# Antibody substitutions against a bacterial glyoxalase

Target, a bacterial glyoxalase: MTNRSAPPSSVIPVLRYPDIVAVAAWLKTAFGFRERLRIGGNHRIQMHASGGHLVLHQADIEPSRSVSIMIRTDRIDELFETAVSHGAVALQAPQTHMFGERQCTLQDPFGQVWNFTQTVEDVDPASWGGEAIEL

Starting antibody Fv, numbered sequentially along each chain: VH: QVQLQESGPGLVKPSETLSLTCTVSGFSITNYQLHWVRQAPGKGLEWLGVILYEDRTNYNTPFTSRLTISVDTSKNQFSLKLSSVTAADTAVYYCARERQLIFDHWGQGTLVTVSS VL: EIVLTQSPDFQSVTPKEKVTITCRASQSLDIFLHWYQQKPDQSPKLLIKHVSSLVSGIPSRFSGSGSGTDFTLTINSLEAEDAATYYCQQMGKPPYTFGQGTKLEIK

A model of the two together, with the target as the first chain:
């Protein structure tokens, strides 16, 4: 059974911010996300996020630095440059890792940490010390 | 408390380089984007630029050939150099911290006069 | 580059009057338009962020509105202390730009 009022993803981050209207506008400009549904005007905003979904929740608190959201992208370098040009803080510039992913870490202007990852090679976990359990 | 303070020479000769430092306290400059803005006497505010990451900068178009903005994270300092100055560069220079897509804190400003 | 044009450039006003200052952008903006107040020999002070959000500590007589290319700062009952120069600013697209300013004086 589906409910058009609810995001269909199985895991849906709920991110708390002090001004979710400004956050939604920024996420559209910097990351290319899109609004899905607004609830109570500015109480909650659902977002399409690169094929997944998240919820912005209006709250008088700042995002925790203990949590980051990892998003897959096919254009990590372009995304990184756009985001930094629009006020994101670069915590780690795009870097290709031995496990076949090119990754960067950004903090949005409102304090939330985002990781972006782009697959550049299919790498056997054993070749870099990974242990496959159930791939 | 968050504070920003501009410092540097108040008088610069034409054709020389204007050099300013912004010293910040109450926060780490690696956690925010810092901007330079100026205001000529009796005129409006003019955004000069920002340093983004790894020597990546975003300068206002008229200044791209003359402006250098740099950061010294070990000193918690943010610097501006403007080369080949003329009388048109006489202004109050401000540093400002960007947070939540606004300039939430400004320095007091420092007047730089370009004169023979 | 996004040019911001304010109107009027100057206005002499009587206390208790309603004052409206407009800011027109050369391109459509999202919500990244802000209003500052600047008094002589002071740094700019943020009044309104993101079109209409009043900054903590700013009197409720200040309000902002608008969308697209047309934005407005309103002072609903002018006080003598509101004599200053007002600037709009956009931070939607670099290079960031300010309006040319609107100077308010008290009659």
């Amino acid at each position: 059974m589906t409910n058009r009022s609810a995001p269909p993803s199985s895991v849906i981050p709920v991110l708390r911010y002090p001004d979710i209207v400004a956050v939604a506008a920024w996420l559209k400009t910097a990351f290319g996300f899109r609004e899905r549904l607004r609830i109570g005007g500015n109480h909650r905003i659902q977002m399409h996020a690169s094929g997944g979904h998240l919820v912005l929740h209006q709250a008088d608190i700042e995002p925790s630095r203990s949590v980051s959201i990892m998003i897959r992208t096919d254009r990590i370098d372009e995304l990184f440059e756009t985001a930094v040009s629009h006020g994101a803080v670069a915590l780690q510039a795009p870097q290709t890792h031995m496990f076949g992913e090119r990754q960067c870490t950004l903090q949005d202007p409102f304090g939330q940490v985002w990781n972006f990852t782009q697959t550049v090679e299919d790498v056997d976990p054993a070749s870099w010390g990974g242990e496959a359990i159930e791939l | 408390q968050v504070q920003l303070q501009e410092s540097g020479p108040g008088l610069v000769k034409p054709s020389e380089t204007l050099s300013l430092t912004c010293t910040v306290s109450g926060f780490s400059i690696t956690n925010y984007q810092l901007h330079w803005v100026r205001q000529a006497p009796g005129k409006g505010l003019e955004w000069l630029g920002v340093i983004l990451y790894e020597d990546r900068t975003n300068y206002n178009t008229p200044f791209t050939s003359r402006l250098t903005i740099s950061v010294d994270t070990s000193k918690n300092q943010f610097s501006l150099k403007l080369s080949s100055v003329t009388a048109a560069d006489t202004a109050v220079y401000y540093c400002a911290r960007e947070r939540q897509l606004i300039f939430d804190h400004w320095g007091q400003g420092t007047l730089v006069t370009v004169s023979s | 580059e996004i040019v911001l044009t304010q109107s009027p450039d100057f206005q002499s006003v009587t206390p208790k009057e309603k004052v409206t200052i407009t800011c027109r952008a050369s391109q459509s903006l999202d919500i990244f338009l802000h209003w500052y107040q600047q008094k002589p020999d002071q740094s700019p002070k943020l009044l309104i962020k993101h079109v209409s959000s009043l900054v903590s500590g700013i009197p409720s007589r200040f309000s902002g509105s608008g969308s697209g290319t047309d934005f407005t700062l309103t002072i609903n009952s002018l006080e003598a202390e509101d004599a200053a120069t007002y600037y709009c600013q956009q931070m939607g697209k670099p290079p960031y730009t300010f309006g040319q300013g609107t100077k308010l004086e008290i009659k």

All structures and binding effects here come from computation, not measurement.

## Mutant 1

Heavy-chain Gln33 hydrogen-bonds to the target backbone at Val84 and Ala88, while light-chain Phe32 rests against target Ala25 and Trp26. What does heavy-chain Gln33Leu + light-chain Phe32Tyr do?

Prediction: It scores far below the starting design. No reliable pose emerges to explain why, though leucine's side chain cannot make glutamine's hydrogen bonds.

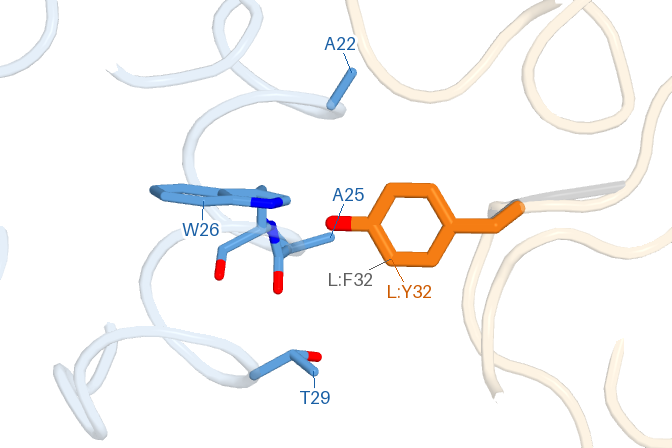
Light-chain Phe32Tyr on the starting pose, with the old side chain gray, the new orange, and target Ala22, Ala25, Trp26 and Thr29 blue. In every panel, a dashed line is a polar contact in that particular model; the text goes by what most predictions agree on, which may be fewer bonds.

## Mutant 2

Heavy-chain Leu101 contacts target Trp26, Pro109 and Phe110, and light-chain Pro94 meets target His86. How does heavy-chain Leu101Pro + light-chain Pro94Thr fare?

Prediction: Affinity is expected to fall sharply. The mutant cannot be placed reliably; adding one proline and removing another may distort both loops.

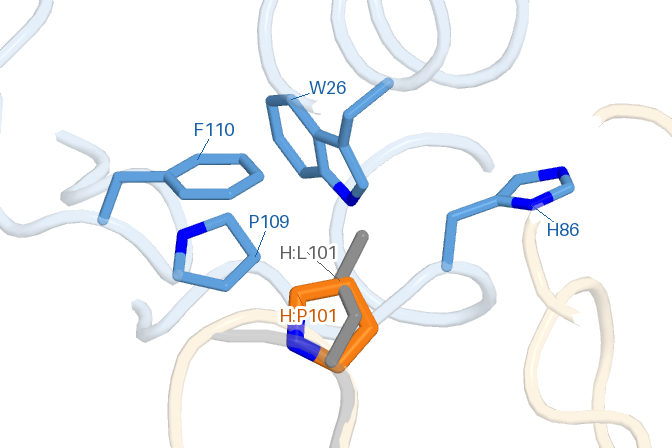
Heavy-chain Leu101Pro with target Trp26, His86, Pro109 and Phe110.

## Mutant 3

Heavy-chain Glu98 grazes target Gly87, and light-chain Gly92 hydrogen-bonds through its backbone to target His86. What follows from heavy-chain Glu98Gln + light-chain Gly92Phe?

Prediction: The pair is expected to enhance affinity greatly and becomes the current lead. Glutamine still grazes target Gly87, and phenylalanine only brushes Thr29 and His86, but heavy-chain Tyr53 gains contacts with target Phe80, Glu81 and Val84. Removing a charge near the target backbone may help, although neither substitution is tested alone.

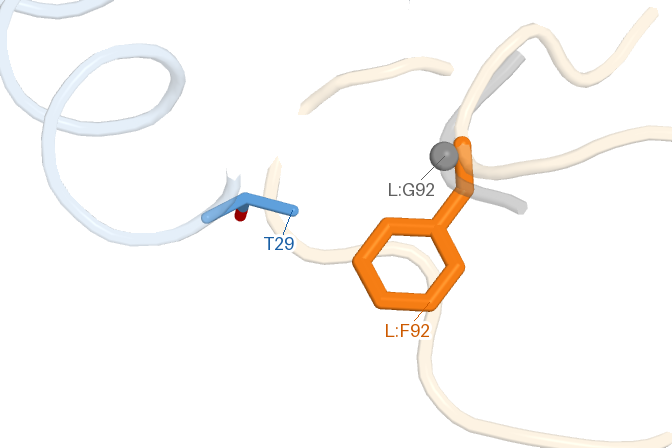
Light-chain Gly92Phe beside target Thr29.

## Mutant 4

Heavy-chain Gln33 bonds to the target backbone, and heavy-chain Arg99 forms a salt bridge with target Glu62. What about heavy-chain Gln33Trp + Arg99Ile?

Prediction: The predicted effect is negative. The pose shifts, tryptophan lies against target Val89 and Gln107 through Pro109, and isoleucine finds no stable partner. The added bulk probably fails to repay the lost polar contacts.

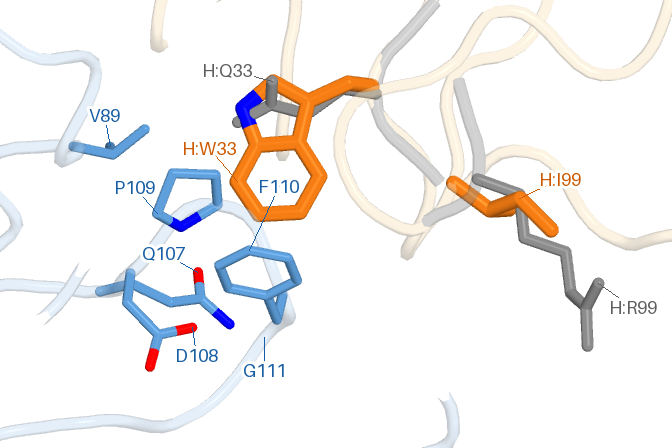
Heavy-chain Gln33Trp + Arg99Ile near target Val89, Gln107 and Pro109, with the earlier binder overlaid on the new pose.

## Mutant 5

Heavy-chain Thr30 skims target Val89, as light-chain Phe92 does target Thr29 and His86. Does heavy-chain Thr30Trp + light-chain Phe92Ser matter?

Prediction: It scores about level with the current lead, which stays. Tryptophan hardly reaches target Val89, and serine hardly reaches His86, suggesting that the ring at light-chain 92 is dispensable.

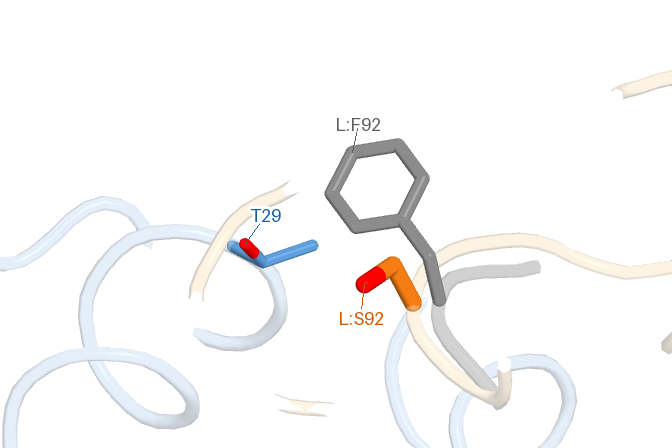
Light-chain Phe92Ser beside target Thr29.

## Mutant 6

Heavy-chain Arg99 pairs with target Glu62, while light-chain Pro94 lightly touches target Ser85. Where does heavy-chain Arg99His + light-chain Pro94Leu land?

Prediction: It scores above the current lead and replaces it. Histidine hydrogen-bonds to target Glu62, while leucine nestles against target Ser85 and bonds to it backbone to backbone. Unlike proline, leucine has a backbone NH to donate, which may suit this helix end.

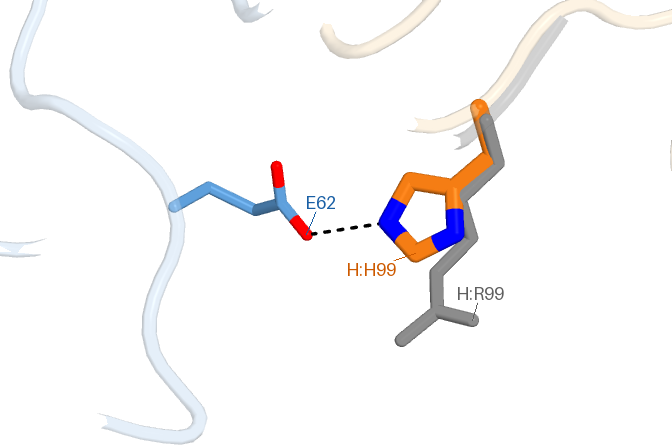
Heavy-chain Arg99His near target Glu62, with the earlier binder overlaid on the new pose.

## Mutant 7

Heavy-chain Gln33 now just grazes target Val89, and light-chain Ile31 sits against target Ala22 and Ala25. What does heavy-chain Gln33Thr + light-chain Ile31Tyr bring?

Prediction: The pair is expected to reduce affinity. Threonine remains marginal, while tyrosine covers target Val21 and Ala22, leaving Ala25. This alanine-rich helix face may prefer a compact side chain.

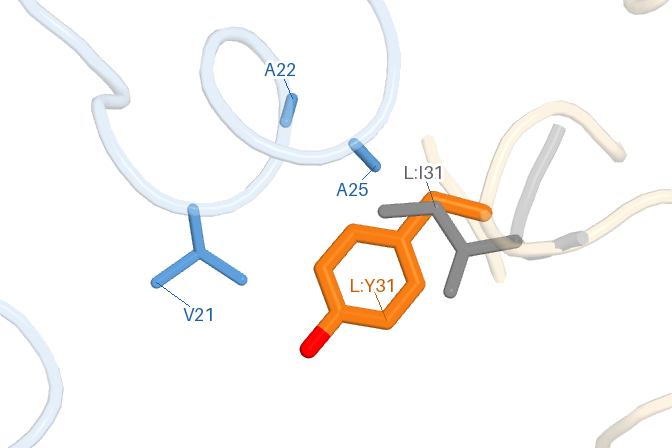
Light-chain Ile31Tyr with target Val21, Ala22 and Ala25.

## Mutant 8

Heavy-chain His99 and Gln100 both hydrogen-bond to target Glu62, and the glutamine also contacts target Phe110. How does heavy-chain His99Arg + Gln100Lys compare?

Prediction: Predicted affinity is essentially unchanged, and the current lead stays. Both residues form salt bridges with target Glu62; lysine also meets Phe110 and makes a backbone bond with Pro109. The cost of stripping water from the charges may cancel their attraction.

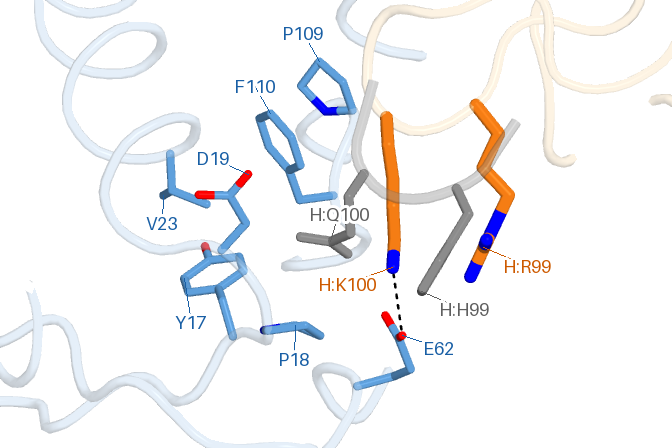
Heavy-chain His99Arg + Gln100Lys with target Glu62, Pro109 and Phe110.

## Mutant 9

Heavy-chain Glu54 has no lasting target contact, whereas heavy-chain Gln100 engages target Glu62 and Phe110. What happens with heavy-chain Glu54Asp + Gln100Phe?

Prediction: The mutant scores far below the current lead. Aspartate remains unengaged, phenylalanine meets target Pro18 and Phe110 without bonding to Glu62, and light-chain Leu94 loses its packing against target Ser85. The ring may be too bulky, but the contacts do not fully explain so large a drop.

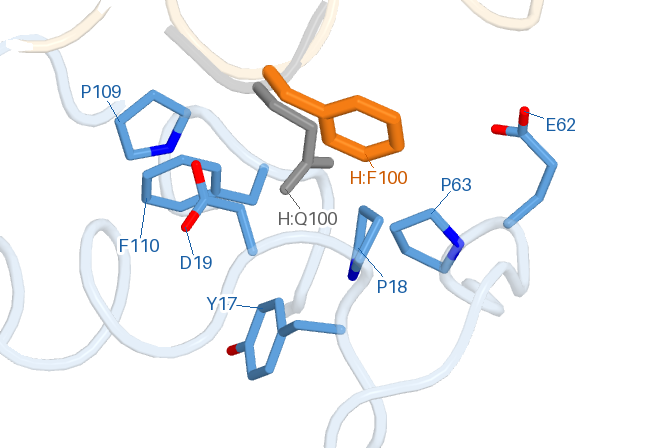
Heavy-chain Gln100Phe with target Pro18, Glu62 and Phe110.

## Mutant 10

With heavy-chain Glu54 unengaged and heavy-chain His99 bonded to target Glu62, what does heavy-chain Glu54Gly + His99Arg do?

Prediction: The computed effect is negative. Arginine restores the salt bridge, glycine finds no partner, and light-chain Leu94 again loses packing against target Ser85. Because mutant 8 tolerates this arginine, glycine loosening its loop is a plausible but unproven cause.

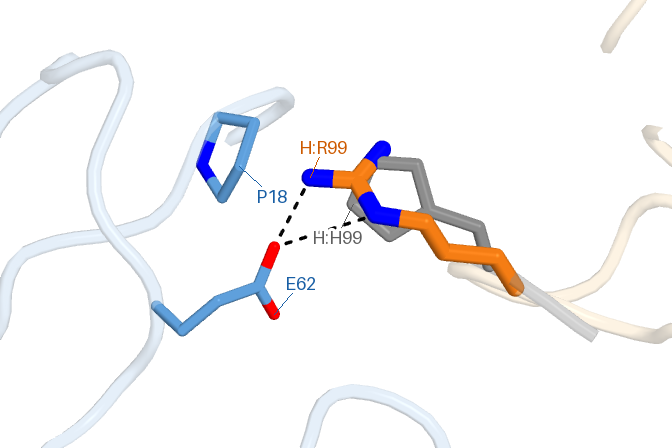
Heavy-chain His99Arg with target Pro18 and Glu62.

## Mutant 11

Heavy-chain Leu52 currently lacks a stable contact, while heavy-chain Gln100 touches target Glu62 and Phe110. How does heavy-chain Leu52Val + Gln100Val score?

Prediction: It roughly ties the current lead and is not kept. Heavy-chain Val52 meets target Val89, and heavy-chain Val100 meets target Pro18, Asp19 and Phe110. New packing may offset the lost hydrogen bond.

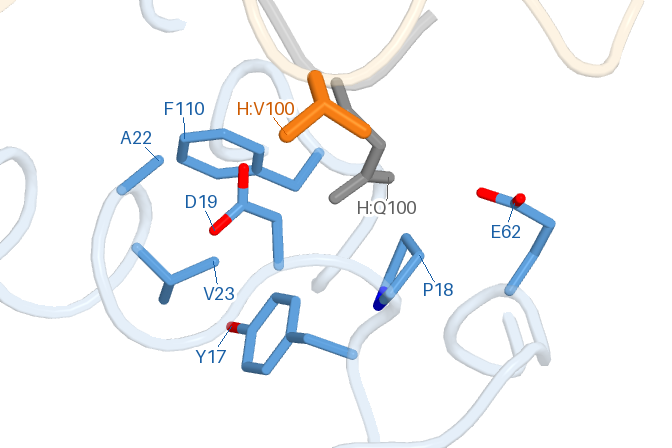
Heavy-chain Gln100Val with target Pro18, Asp19, Glu62 and Phe110.

## Mutant 12

Heavy-chain Thr30 makes no persistent contact, and heavy-chain Gln33 only brushes target Val89. What comes of heavy-chain Thr30Ser + Gln33Asn?

Prediction: The predicted effect is positive, making this the current lead. Serine skims target Val89 and Leu91, while asparagine hydrogen-bonds to the Ala88 backbone and rests against Val89. The shorter amide probably fits this stretch better.

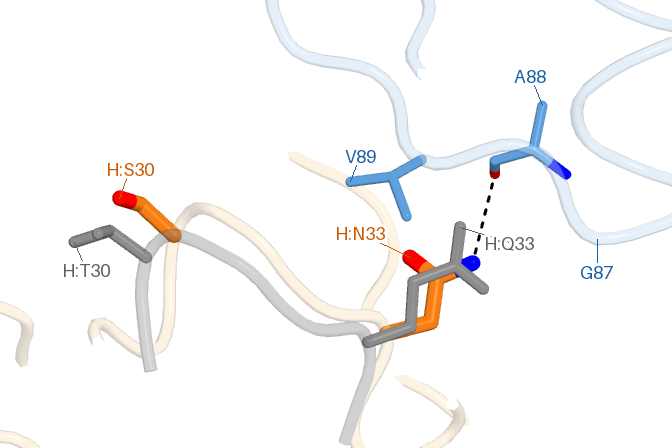
Heavy-chain Thr30Ser + Gln33Asn near target Gly87, Ala88 and Val89, with the earlier binder overlaid on the new pose.

## Mutant 13

Heavy-chain Asn31 hydrogen-bonds to target Arg65, and heavy-chain Leu101 lies against target Pro109 and Phe110. What is the effect of heavy-chain Asn31Asp + Leu101Ala?

Prediction: Reduced affinity is expected. Aspartate scarcely reaches target Arg65 despite their opposite charges, though alanine keeps Pro109 and Phe110. The pose shifts and heavy-chain Asn33 loses target Ala88 and Val89, which may explain the decline.

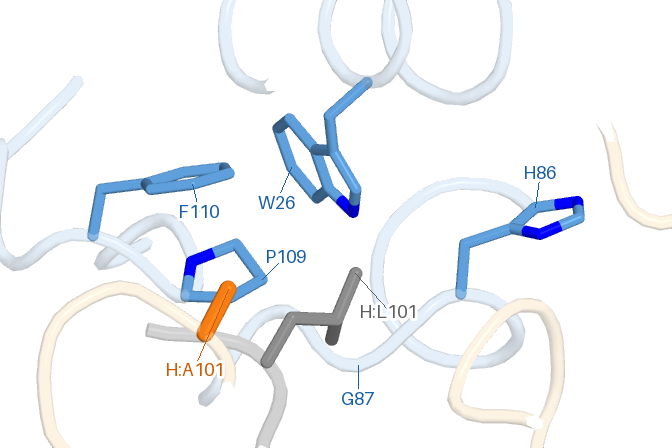
Heavy-chain Leu101Ala with target Trp26, Pro109 and Phe110.

## Mutant 14

Light-chain Phe92 now rests on target Thr29 and His86, while light-chain Tyr96 grazes target His86 and Gly87. How does light-chain Phe92Trp + Tyr96Arg fare?

Prediction: It scores far below the current lead. Tryptophan preserves phenylalanine's contacts, arginine only skims target Ser85 through Gly87, and light-chain Lys93 loses packing against target Ser85. An unpaired charge at the interface is a likely culprit.

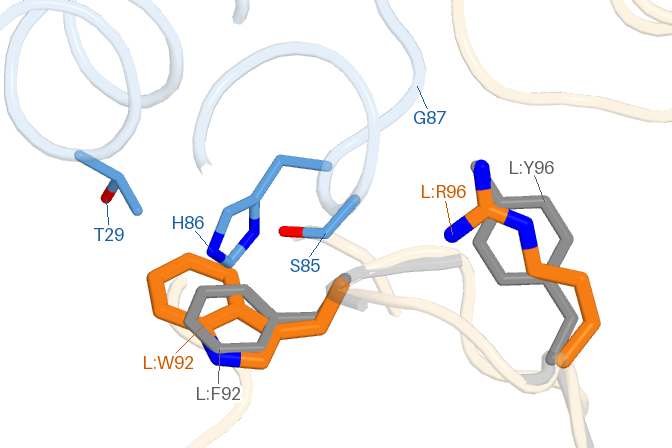
Light-chain Phe92Trp + Tyr96Arg with target Thr29, Ser85, His86 and Gly87.

## What the predictions favor

Mutant 12 is the overall best, with predicted affinity far above the start. It carries heavy-chain Thr30Ser + Gln33Asn + Glu98Gln + Arg99His and light-chain Gly92Phe + Pro94Leu.

Final design: VH: QVQLQESGPGLVKPSETLSLTCTVSGFSISNYNLHWVRQAPGKGLEWLGVILYEDRTNYNTPFTSRLTISVDTSKNQFSLKLSSVTAADTAVYYCARQHQLIFDHWGQGTLVTVSS VL: EIVLTQSPDFQSVTPKEKVTITCRASQSLDIFLHWYQQKPDQSPKLLIKHVSSLVSGIPSRFSGSGSGTDFTLTINSLEAEDAATYYCQQMFKLPYTFGQGTKLEIK

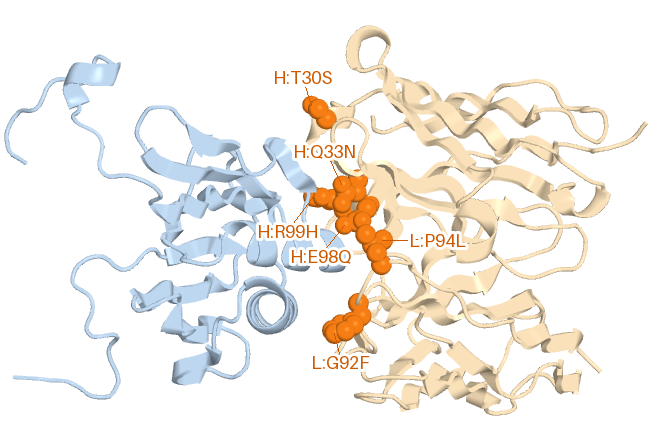
The final complex, with the target pale blue, the binder pale orange and the substituted side chains as orange spheres.

Because substitutions come in pairs, individual preferences are inferences. Along target Ser85 to Val89, the predictions favor neutral hydrogen-bonding partners: asparagine at heavy-chain 33, glutamine at heavy-chain 98 and leucine's backbone at light-chain 94. Neutral polar residues also suffice at heavy-chain 31, facing target Arg65, and heavy-chain 99 and 100, facing target Glu62.

The favored design surrounds these with hydrophobic packing: heavy-chain Tyr53 on target Phe80, heavy-chain Leu101 on target Pro109 and Phe110, and light-chain Ile31 and Phe32 along target Ala22 to Trp26. The predictions argue against hydrophobic replacements at heavy-chain 33, changing heavy-chain Glu54 or Leu101, phenylalanine at heavy-chain 100, tyrosine at light-chain 31 and arginine at light-chain 96.